Mutating a nanobody against a bacterial reactive intermediate/imine deaminase

The target, a bacterial reactive intermediate/imine deaminase: MPFSPGVLAGSTLYVAGHLGRDPVTSQLAKGGIEGETRQALANIGEVLKAAGMSFRDVTTVTAFITDFKEFDRFNTVYREFFPKDPPARATVQVAALNAGARVELQMIAVKP

The starting nanobody, numbered sequentially rather than by an antibody scheme: QVQLVESGGGVVQPGRSLRLSCAASGFTSSNYIMGWYRQAPGKQRELVASINTNDGDTNYADSVKGRFTISRDNSKNTMYLQMNSLKPEDTAVYYCAKRAFGNRRLRTYWGQGTQVTVSS

Backbone model:
Amino acid sequence: MPFSPGVLAGSTLYVAGHLGRDPVTSQLAKGGIEGETRQALANIGEVLKAAGMSFRDVTTVTAFITDFKEFDRFNTVYREFFPKDPPARATVQVAALNAGARVELQMIAVKP
Amino acid sequence: QVQLVESGGGVVQPGRSLRLSCAASGFTSSNYIMGWYRQAPGKQRELVASINTNDGDTNYADSVKGRFTISRDNSKNTMYLQMNSLKPEDTAVYYCAKRAFGNRRLRTYWGQGTQVTVSS
Repeated sequence: MPFSPGVLAGSTLYVAGHLGRDPVTSQLAKGGIEGETRQALANIGEVLKAAGMSFRDVTTVTAFITDFKEFDRFNTVYREFFPKDPPARATVQVAALNAGARVELQMIAVKP
Repeated sequence: QVQLVESGGGVVQPGRSLRLSCAASGFTSSNYIMGWYRQAPGKQRELVASINTNDGDTNYADSVKGRFTISRDNSKNTMYLQMNSLKPEDTAVYYCAKRAFGNRRLRTYWGQGTQVTVSS
């Protein structure tokens, strides 16, 4: 791929935008925005773990979705991964995402 | 920096077992993901199994579930793939892979591959 899934600069991890792609098949996870959100967050979780970090270390999230009508459904899954003291977040509706995806997530994490 | 060396491939009859090994060296992080990929002639490389070294969480391709088991030695330098009930469809070059930071970037490091052939 022409980008790194994560870049670790000192104590700061820059997490690339992730789609809800199944790590085995590379296809978008089934189950609409809920399935894609859960898979995207799981994929980011693996990047965090590789850096010795967890979702607790995430300071900033940028969320790209293709349809704001699905915003509440996105949030329902999102809050499973950020149940307390959530990070800063921007959420933006975009015209399209790669592979016809419904959601893409980009993050910054900082290890104390 | 990171070096991955696969071994344990060979020619076996259908229904038999093989155990692949992947020896890893040259890395300093204890946090990483390792996996096995395979590529059959004329096909794309596909993930077979992966293991997260922090929590031991595993993933398997549907085609190998119940037959293949990924595991890791407590030494953390060797990963295994136990392949039971082998089928002709499992014939491929098997590659060990590791996701770890190098030059500050999360990268995937690949072994050279080991051939597995399942035929009479």

All structures and changes in binding described here were computed, and none has been checked by experiment.

1. The first design combined I33V, R99M and R107K, and predicted affinity stayed about level. In the binder's CDR1, Ile33 had rested against target Glu46, which the shorter valine only grazed. In CDR3, Met99 packed against that glutamate, whereas Arg99 had hardly reached the target, so a loss and a gain may have cancelled. Position 107 made no lasting contact either way. The starting nanobody remained the current lead.

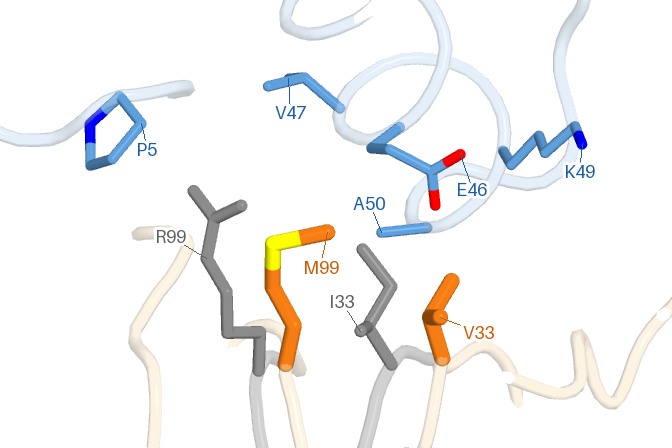
R99M and I33V near target Glu46, Val47 and Lys49, with old side chains in gray, new ones in orange and target residues in blue. Throughout, dashed lines are the polar contacts of just the one model drawn; the text counts only contacts that most of the models share.

2. With S29T, I33Q and F101N, predicted affinity fell sharply. Binder Phe101 had lain on a nonpolar patch formed by target Val7, Leu8, Leu13, Ala50 and Ala51, while binder Ser29 had no steady partner. The mutant could not be placed reliably on the target. A small polar amide probably suited that patch poorly, although the three mutations were not separated.

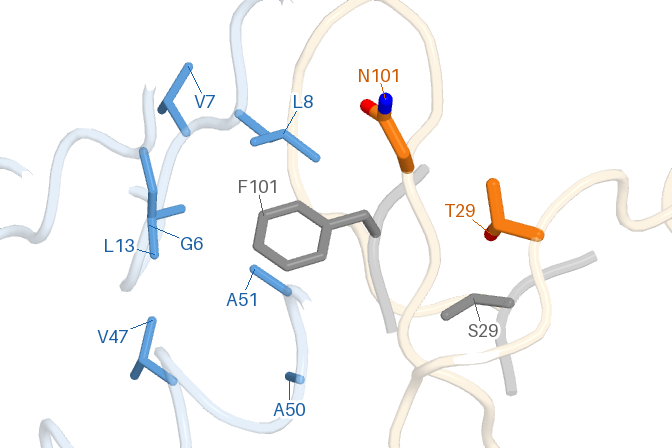
F101N and S29T, shown with target Val7, Leu8, Leu13, Ala50 and Ala51.

3. D55Y, F101E and L106Y together brought a large fall in predicted affinity. Binder Asp55 had formed a salt bridge with target Lys49, and binder Leu106 had nestled against target Pro5, Gly6 and Val47. No dependable binding arrangement emerged. Removing the bridging charge, putting an acid on the nonpolar patch and enlarging the leucine could each have contributed.

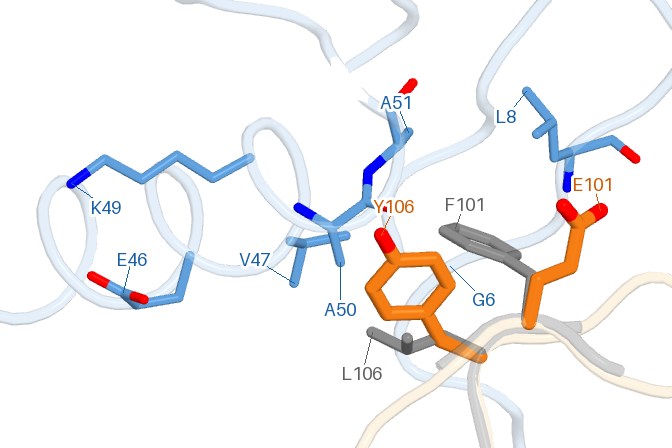
L106Y and F101E laid onto the earlier design's pose, with target Gly6, Leu8, Val47 and Ala50.

4. L106I was tried alone, and predicted affinity fell steeply. Besides its side-chain packing, binder Leu106 had made a backbone hydrogen bond with target Gly6; with isoleucine, the binder's position became uncertain. The two residues share size and hydrophobicity, so shape was the likely cause. Isoleucine branches right beside the backbone, where it may have crowded the close approach of the two chains.

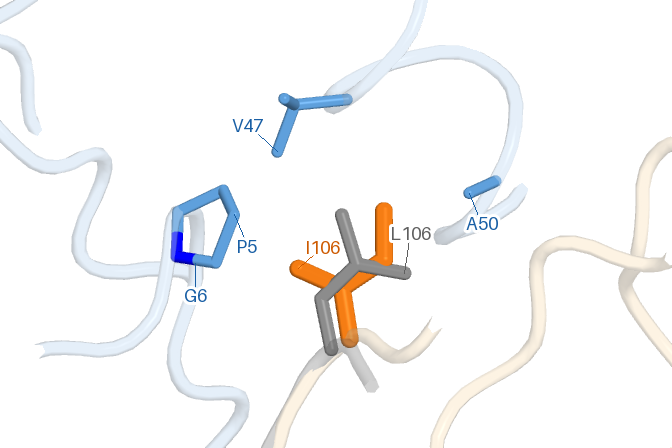
L106I beside target Pro5, Gly6, Val47 and Ala50.

5. The single mutation F101T lowered predicted affinity greatly and left no trustworthy model of the complex. Threonine is small and partly polar, and presumably could not span the target surface from Leu8 to Ala51 as the ring had. Replacing binder Phe101 was thus enough by itself to disrupt the modelled interface.

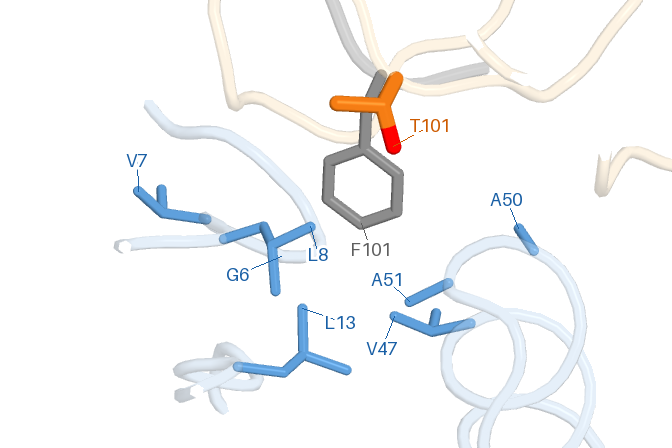
F101T among target Val7, Leu8, Leu13, Ala50 and Ala51.

6. With T53S in CDR2, predicted affinity rose. Neither threonine nor serine held a steady contact with the target. Elsewhere, binder Leu47 left target Val24, and binder Asp55 lost its salt bridge to target Lys49, which now paired with binder Asp57. These contacts offered no clear explanation for the gain. This design became the current lead.

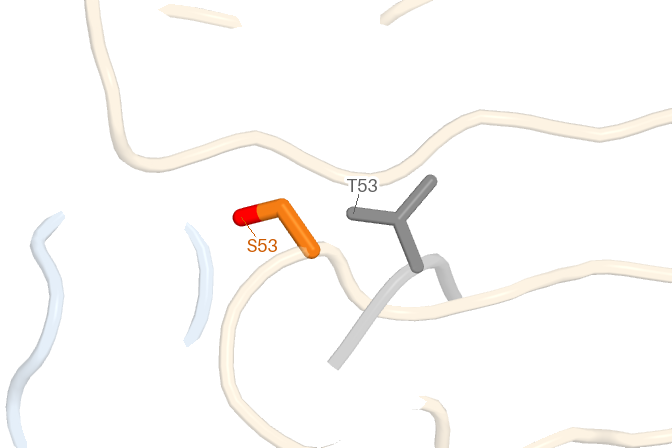
T53S, with no target residue near enough to be drawn.

7. Adding N31F, F101D and R105Y to the current lead made predicted affinity fall a long way. Binder Asn31 had lain against target Ala51 and Gly52, and binder Arg105 against target Ser4. The new contacts were too uncertain to read. A short, charged aspartate on the nonpolar patch was a plausible cause, but the two new aromatic rings might also have mattered.

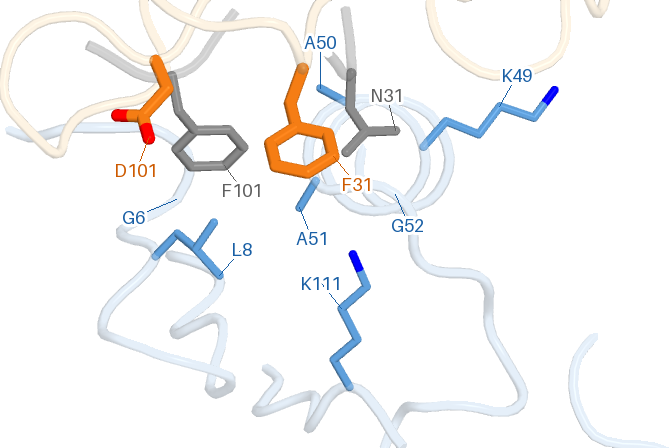
F101D and N31F with target Leu8, Ala50, Ala51 and Gly52.

8. The next design carried Y32L, D57N and R105E, and its predicted affinity fell markedly. Neutral Asn57 in the binder lost the salt bridge to target Lys49, while binder Glu105 only skimmed target Ser4, Gly6 and Val7. Binder Leu32, like the tyrosine, just brushed target Ala50, but neighbouring Asn31 lost its packing. Some earlier contacts returned, including the bridge from binder Asp55, yet they evidently did not compensate. No single mutation could be blamed.

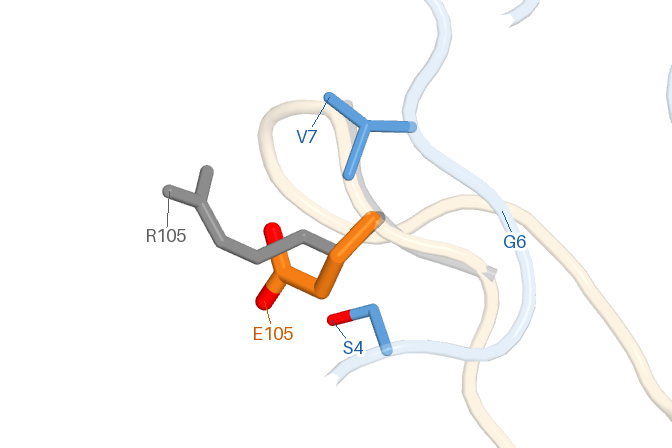
R105E next to target Ser4, Gly6 and Val7.

9. N52E, F101V and R105H produced a steep fall in predicted affinity. Binder Asn52 had leaned on target Lys49, and the mutant found no convincing placement. Valine kept binder position 101 hydrophobic but offered much less surface than phenylalanine. This suggested that hydrophobicity alone was insufficient there, though the accompanying mutations clouded the inference.

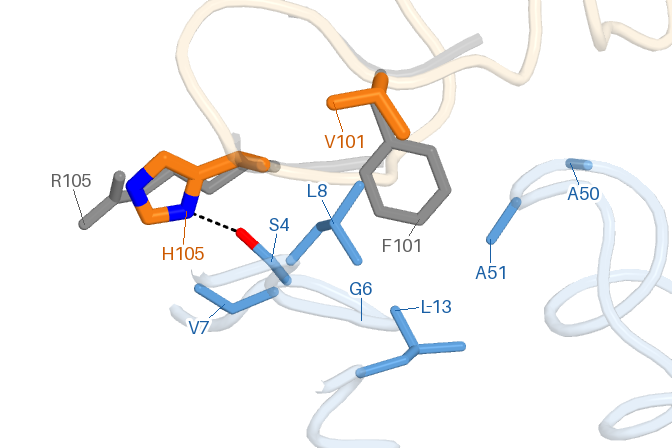
F101V and R105H with target Ser4, Val7, Leu8, Leu13 and Ala50.

10. When I33H and N52W accompanied F101V, predicted affinity fell far below that of the current lead. Again the complex could not be modelled with confidence. Beyond the loss of binder Phe101, bulky rings replaced two side chains that had packed on the target helix at Glu46 and Lys49, where room may have been limited.

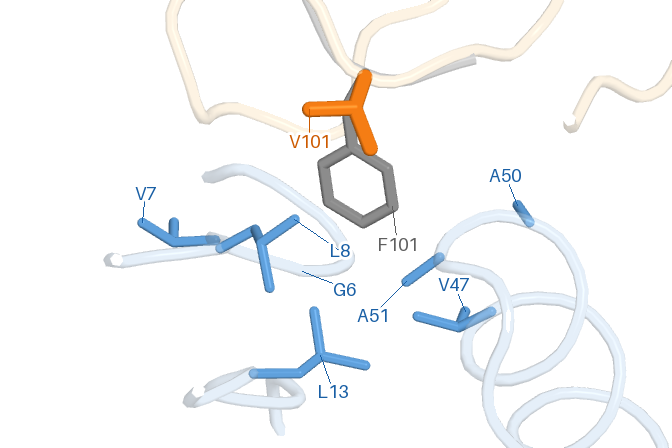
F101V shown with target Val7, Leu8, Leu13, Ala50 and Ala51.

11. Pairing N52S with N54L raised predicted affinity. Binder Ser52 touched target Lys49 more lightly than the asparagine had, while binder Leu54 settled onto target Gly52, which Asn54 had only grazed. Binder Phe101 also extended its packing to target Gly6. Glycine leaves its backbone exposed for a neighbour to cover, but the gain could equally have come from the smaller serine. Both mutations were carried forward in the current lead.

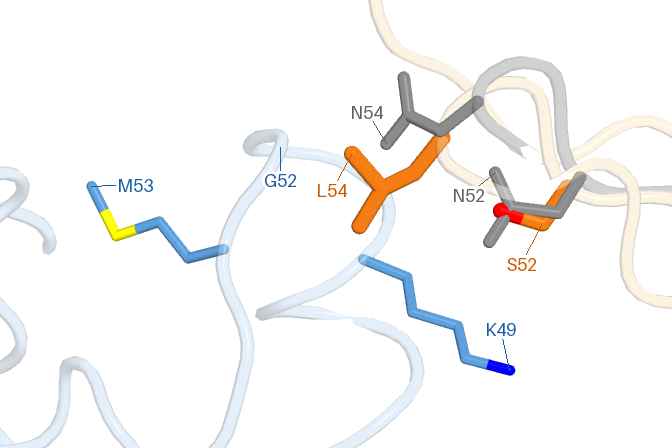
N54L and N52S near target Lys49, Gly52 and Met53.

12. I33V with R104G left predicted affinity essentially unchanged. Binder Val33 packed on target Lys49 and Ala50, in place of isoleucine's Glu46 and Lys49. Binder Gly104 kept the backbone hydrogen bond to target Leu8, and binder Arg105 picked up target Val7. A bond between backbones needs no side chain, which probably explained why Arg104 could be spared. Neither mutation was kept from this design.

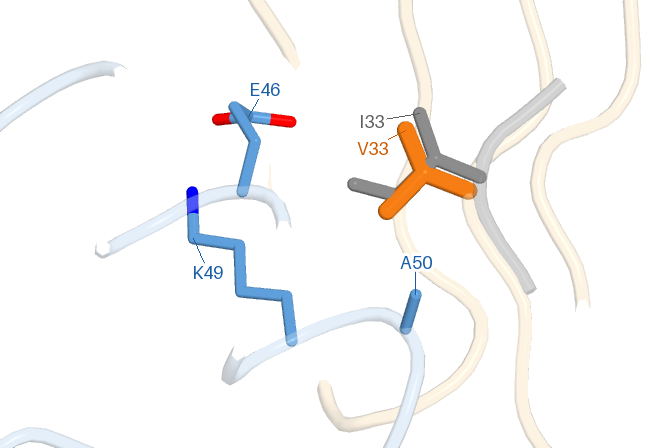
I33V beside target Glu46, Lys49 and Ala50.

13. After S52Q and L54T, predicted affinity fell. Binder Gln52 gained a hydrogen bond to target Glu46 and packed on target Lys49. However, binder Thr54 gave up the packing on target Gly52, and binder Ile33 lost its hold on the lysine. A new hydrogen bond must compete with water, and this one may not have repaid the lost packing.

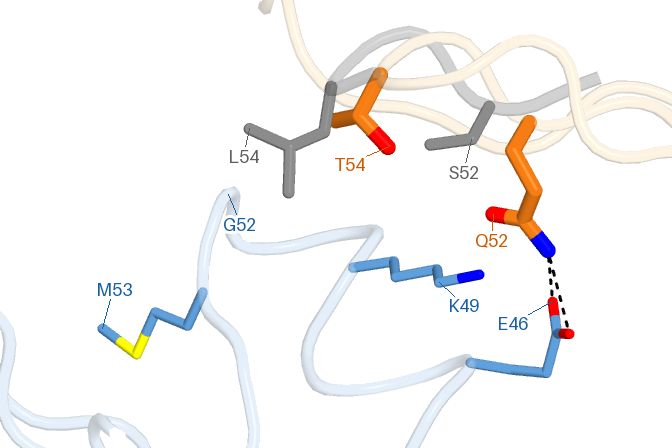
L54T and S52Q with target Glu46, Lys49 and Gly52.

14. The design bearing S52D and R104V showed a large fall in predicted affinity. Binder Ser52 had lightly touched target Lys49 and binder Arg104 had bonded to the backbone of target Leu8, but no reliable pose remained. Aspartate might have been repelled by target Glu46, or the branched valine might have disturbed CDR3 in a way that glycine did not.

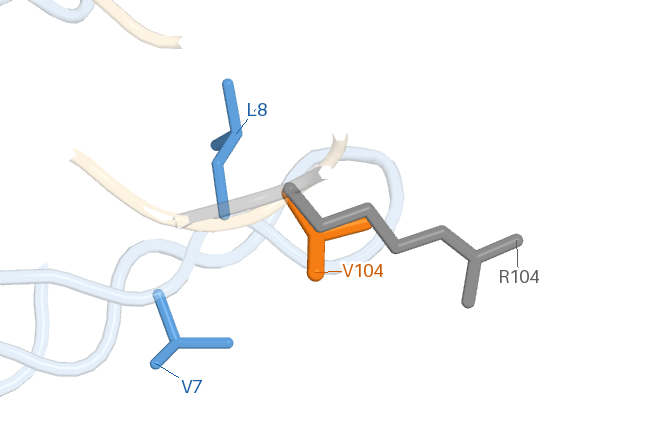
R104V alongside target Val7 and Leu8.

15. On its own, I33V made no appreciable difference to predicted affinity. The binder's side chain again shifted along the target helix, keeping Lys49 and exchanging Glu46 for Ala50. Either branched aliphatic residue seemed to fit this surface, and the current lead stayed as it was.

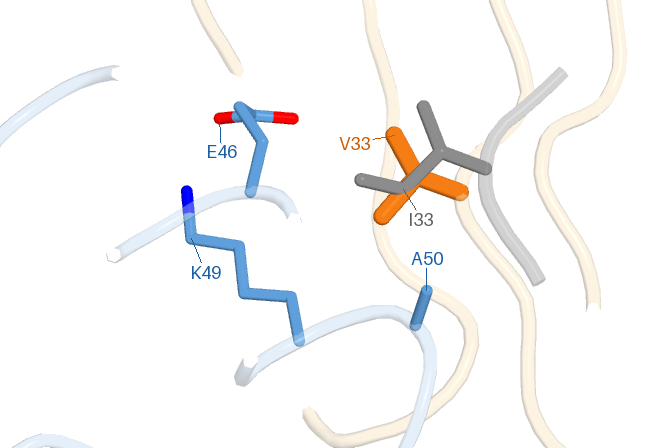
I33V with target Glu46, Lys49 and Ala50.

16. M34E, L54N and R105Y sent predicted affinity sharply down. Binder Leu54 and Arg105 had packed on target Gly52 and Ser4, respectively, and the mutant's contacts could not be established. Binder Met34 had no steady target contact, but this position usually points into a nanobody's core, so a charge there may have unsettled the fold.

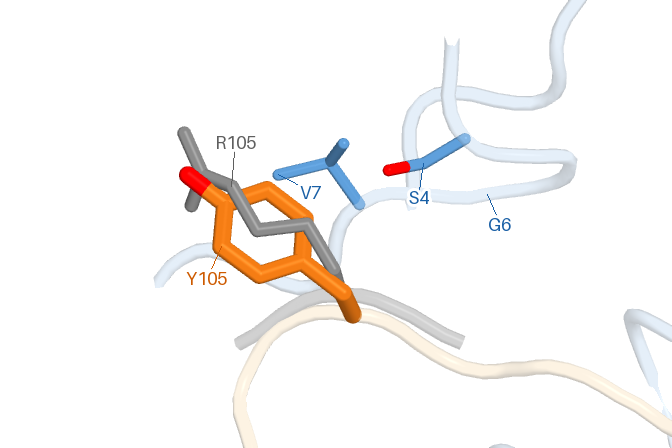
R105Y near target Ser4, Gly6 and Val7.

17. With Y32V as the only mutation, predicted affinity fell. Binder Tyr32 had merely brushed target Ala50, and valine lost even that. The effect spread further, as binder Asn31, Ile33 and Leu54 lost their packing on target Ala51, Lys49 and Gly52, respectively. The tyrosine therefore appeared to brace its neighbours, a reading consistent with the earlier design containing Y32L.

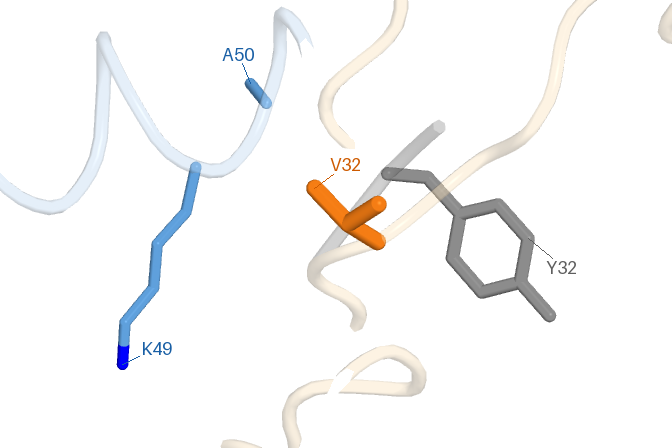
Y32V shown with target Lys49 and Ala50.

18. I33V, L54S and R99K were combined, and predicted affinity rose. Binder Val33 again lay on target Lys49 and Ala50, and binder Ser54 preserved the leucine's packing on target Gly52. Binder Lys99 grazed target Glu46 and Ala50, dropping arginine's faint contacts with target Pro5 and Val47. Since I33V alone had been neutral, the other mutations or the combination probably mattered, though the contacts did not reveal how. All three were kept.

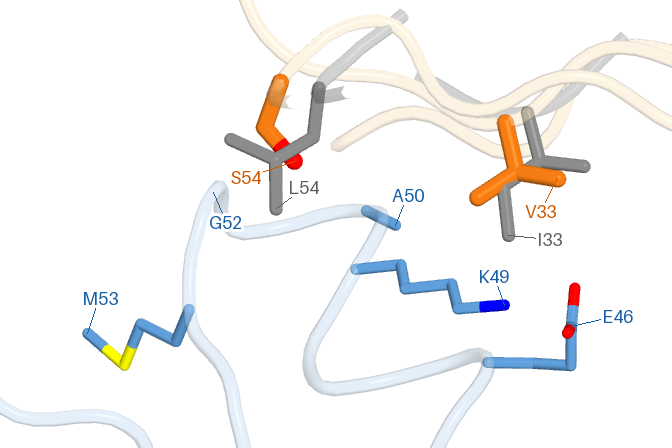
I33V and L54S near target Glu46, Lys49, Ala50 and Gly52.

That last design was the best overall, carrying I33V, N52S, T53S, N54S and R99K relative to the start. Its predicted affinity was far higher than the starting nanobody's, and its interface was modelled with moderate confidence.

Its sequence: QVQLVESGGGVVQPGRSLRLSCAASGFTSSNYVMGWYRQAPGKQRELVASISSSDGDTNYADSVKGRFTISRDNSKNTMYLQMNSLKPEDTAVYYCAKKAFGNRRLRTYWGQGTQVTVSS

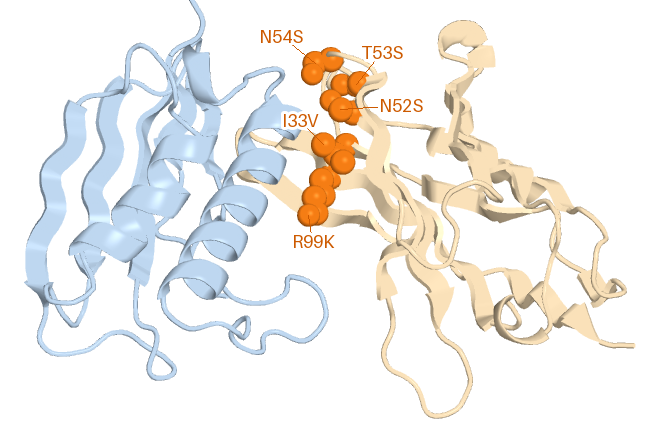
The whole final complex, with the target in pale blue, the binder in pale orange and side chains that differ from the start as orange spheres.

Against this target, the predictions favored above all a CDR3 with two well-shaped hydrophobic residues. The aromatic ring of binder Phe101 covered target Gly6, Val7, Leu8, Leu13, Ala50 and Ala51, while binder Leu106 fitted against target Gly6 and Val47. Backbone hydrogen bonds joined binder positions 104 and 106 to target Leu8 and Gly6, with either arginine or glycine serving at 104. Binder Arg105, on target Ser4, seemed worth keeping, although it was never changed alone.

Around the target helix, the predictions favored a binder with valine or isoleucine at 33, a supporting tyrosine at 32, small serines at 52 to 54, and an aspartate at 57 to pair with target Lys49. Binder Asn31 covered the helix end, and the binder's framework residues Tyr37 and Gln44 met target Val24 and Thr25.

The clearest things to avoid, on these predictions, were a small or polar replacement for binder Phe101, isoleucine at 106 and valine at 32. Acidic or larger residues at binder position 52 also accompanied falls in predicted affinity, but always alongside other mutations, so that warning was less certain.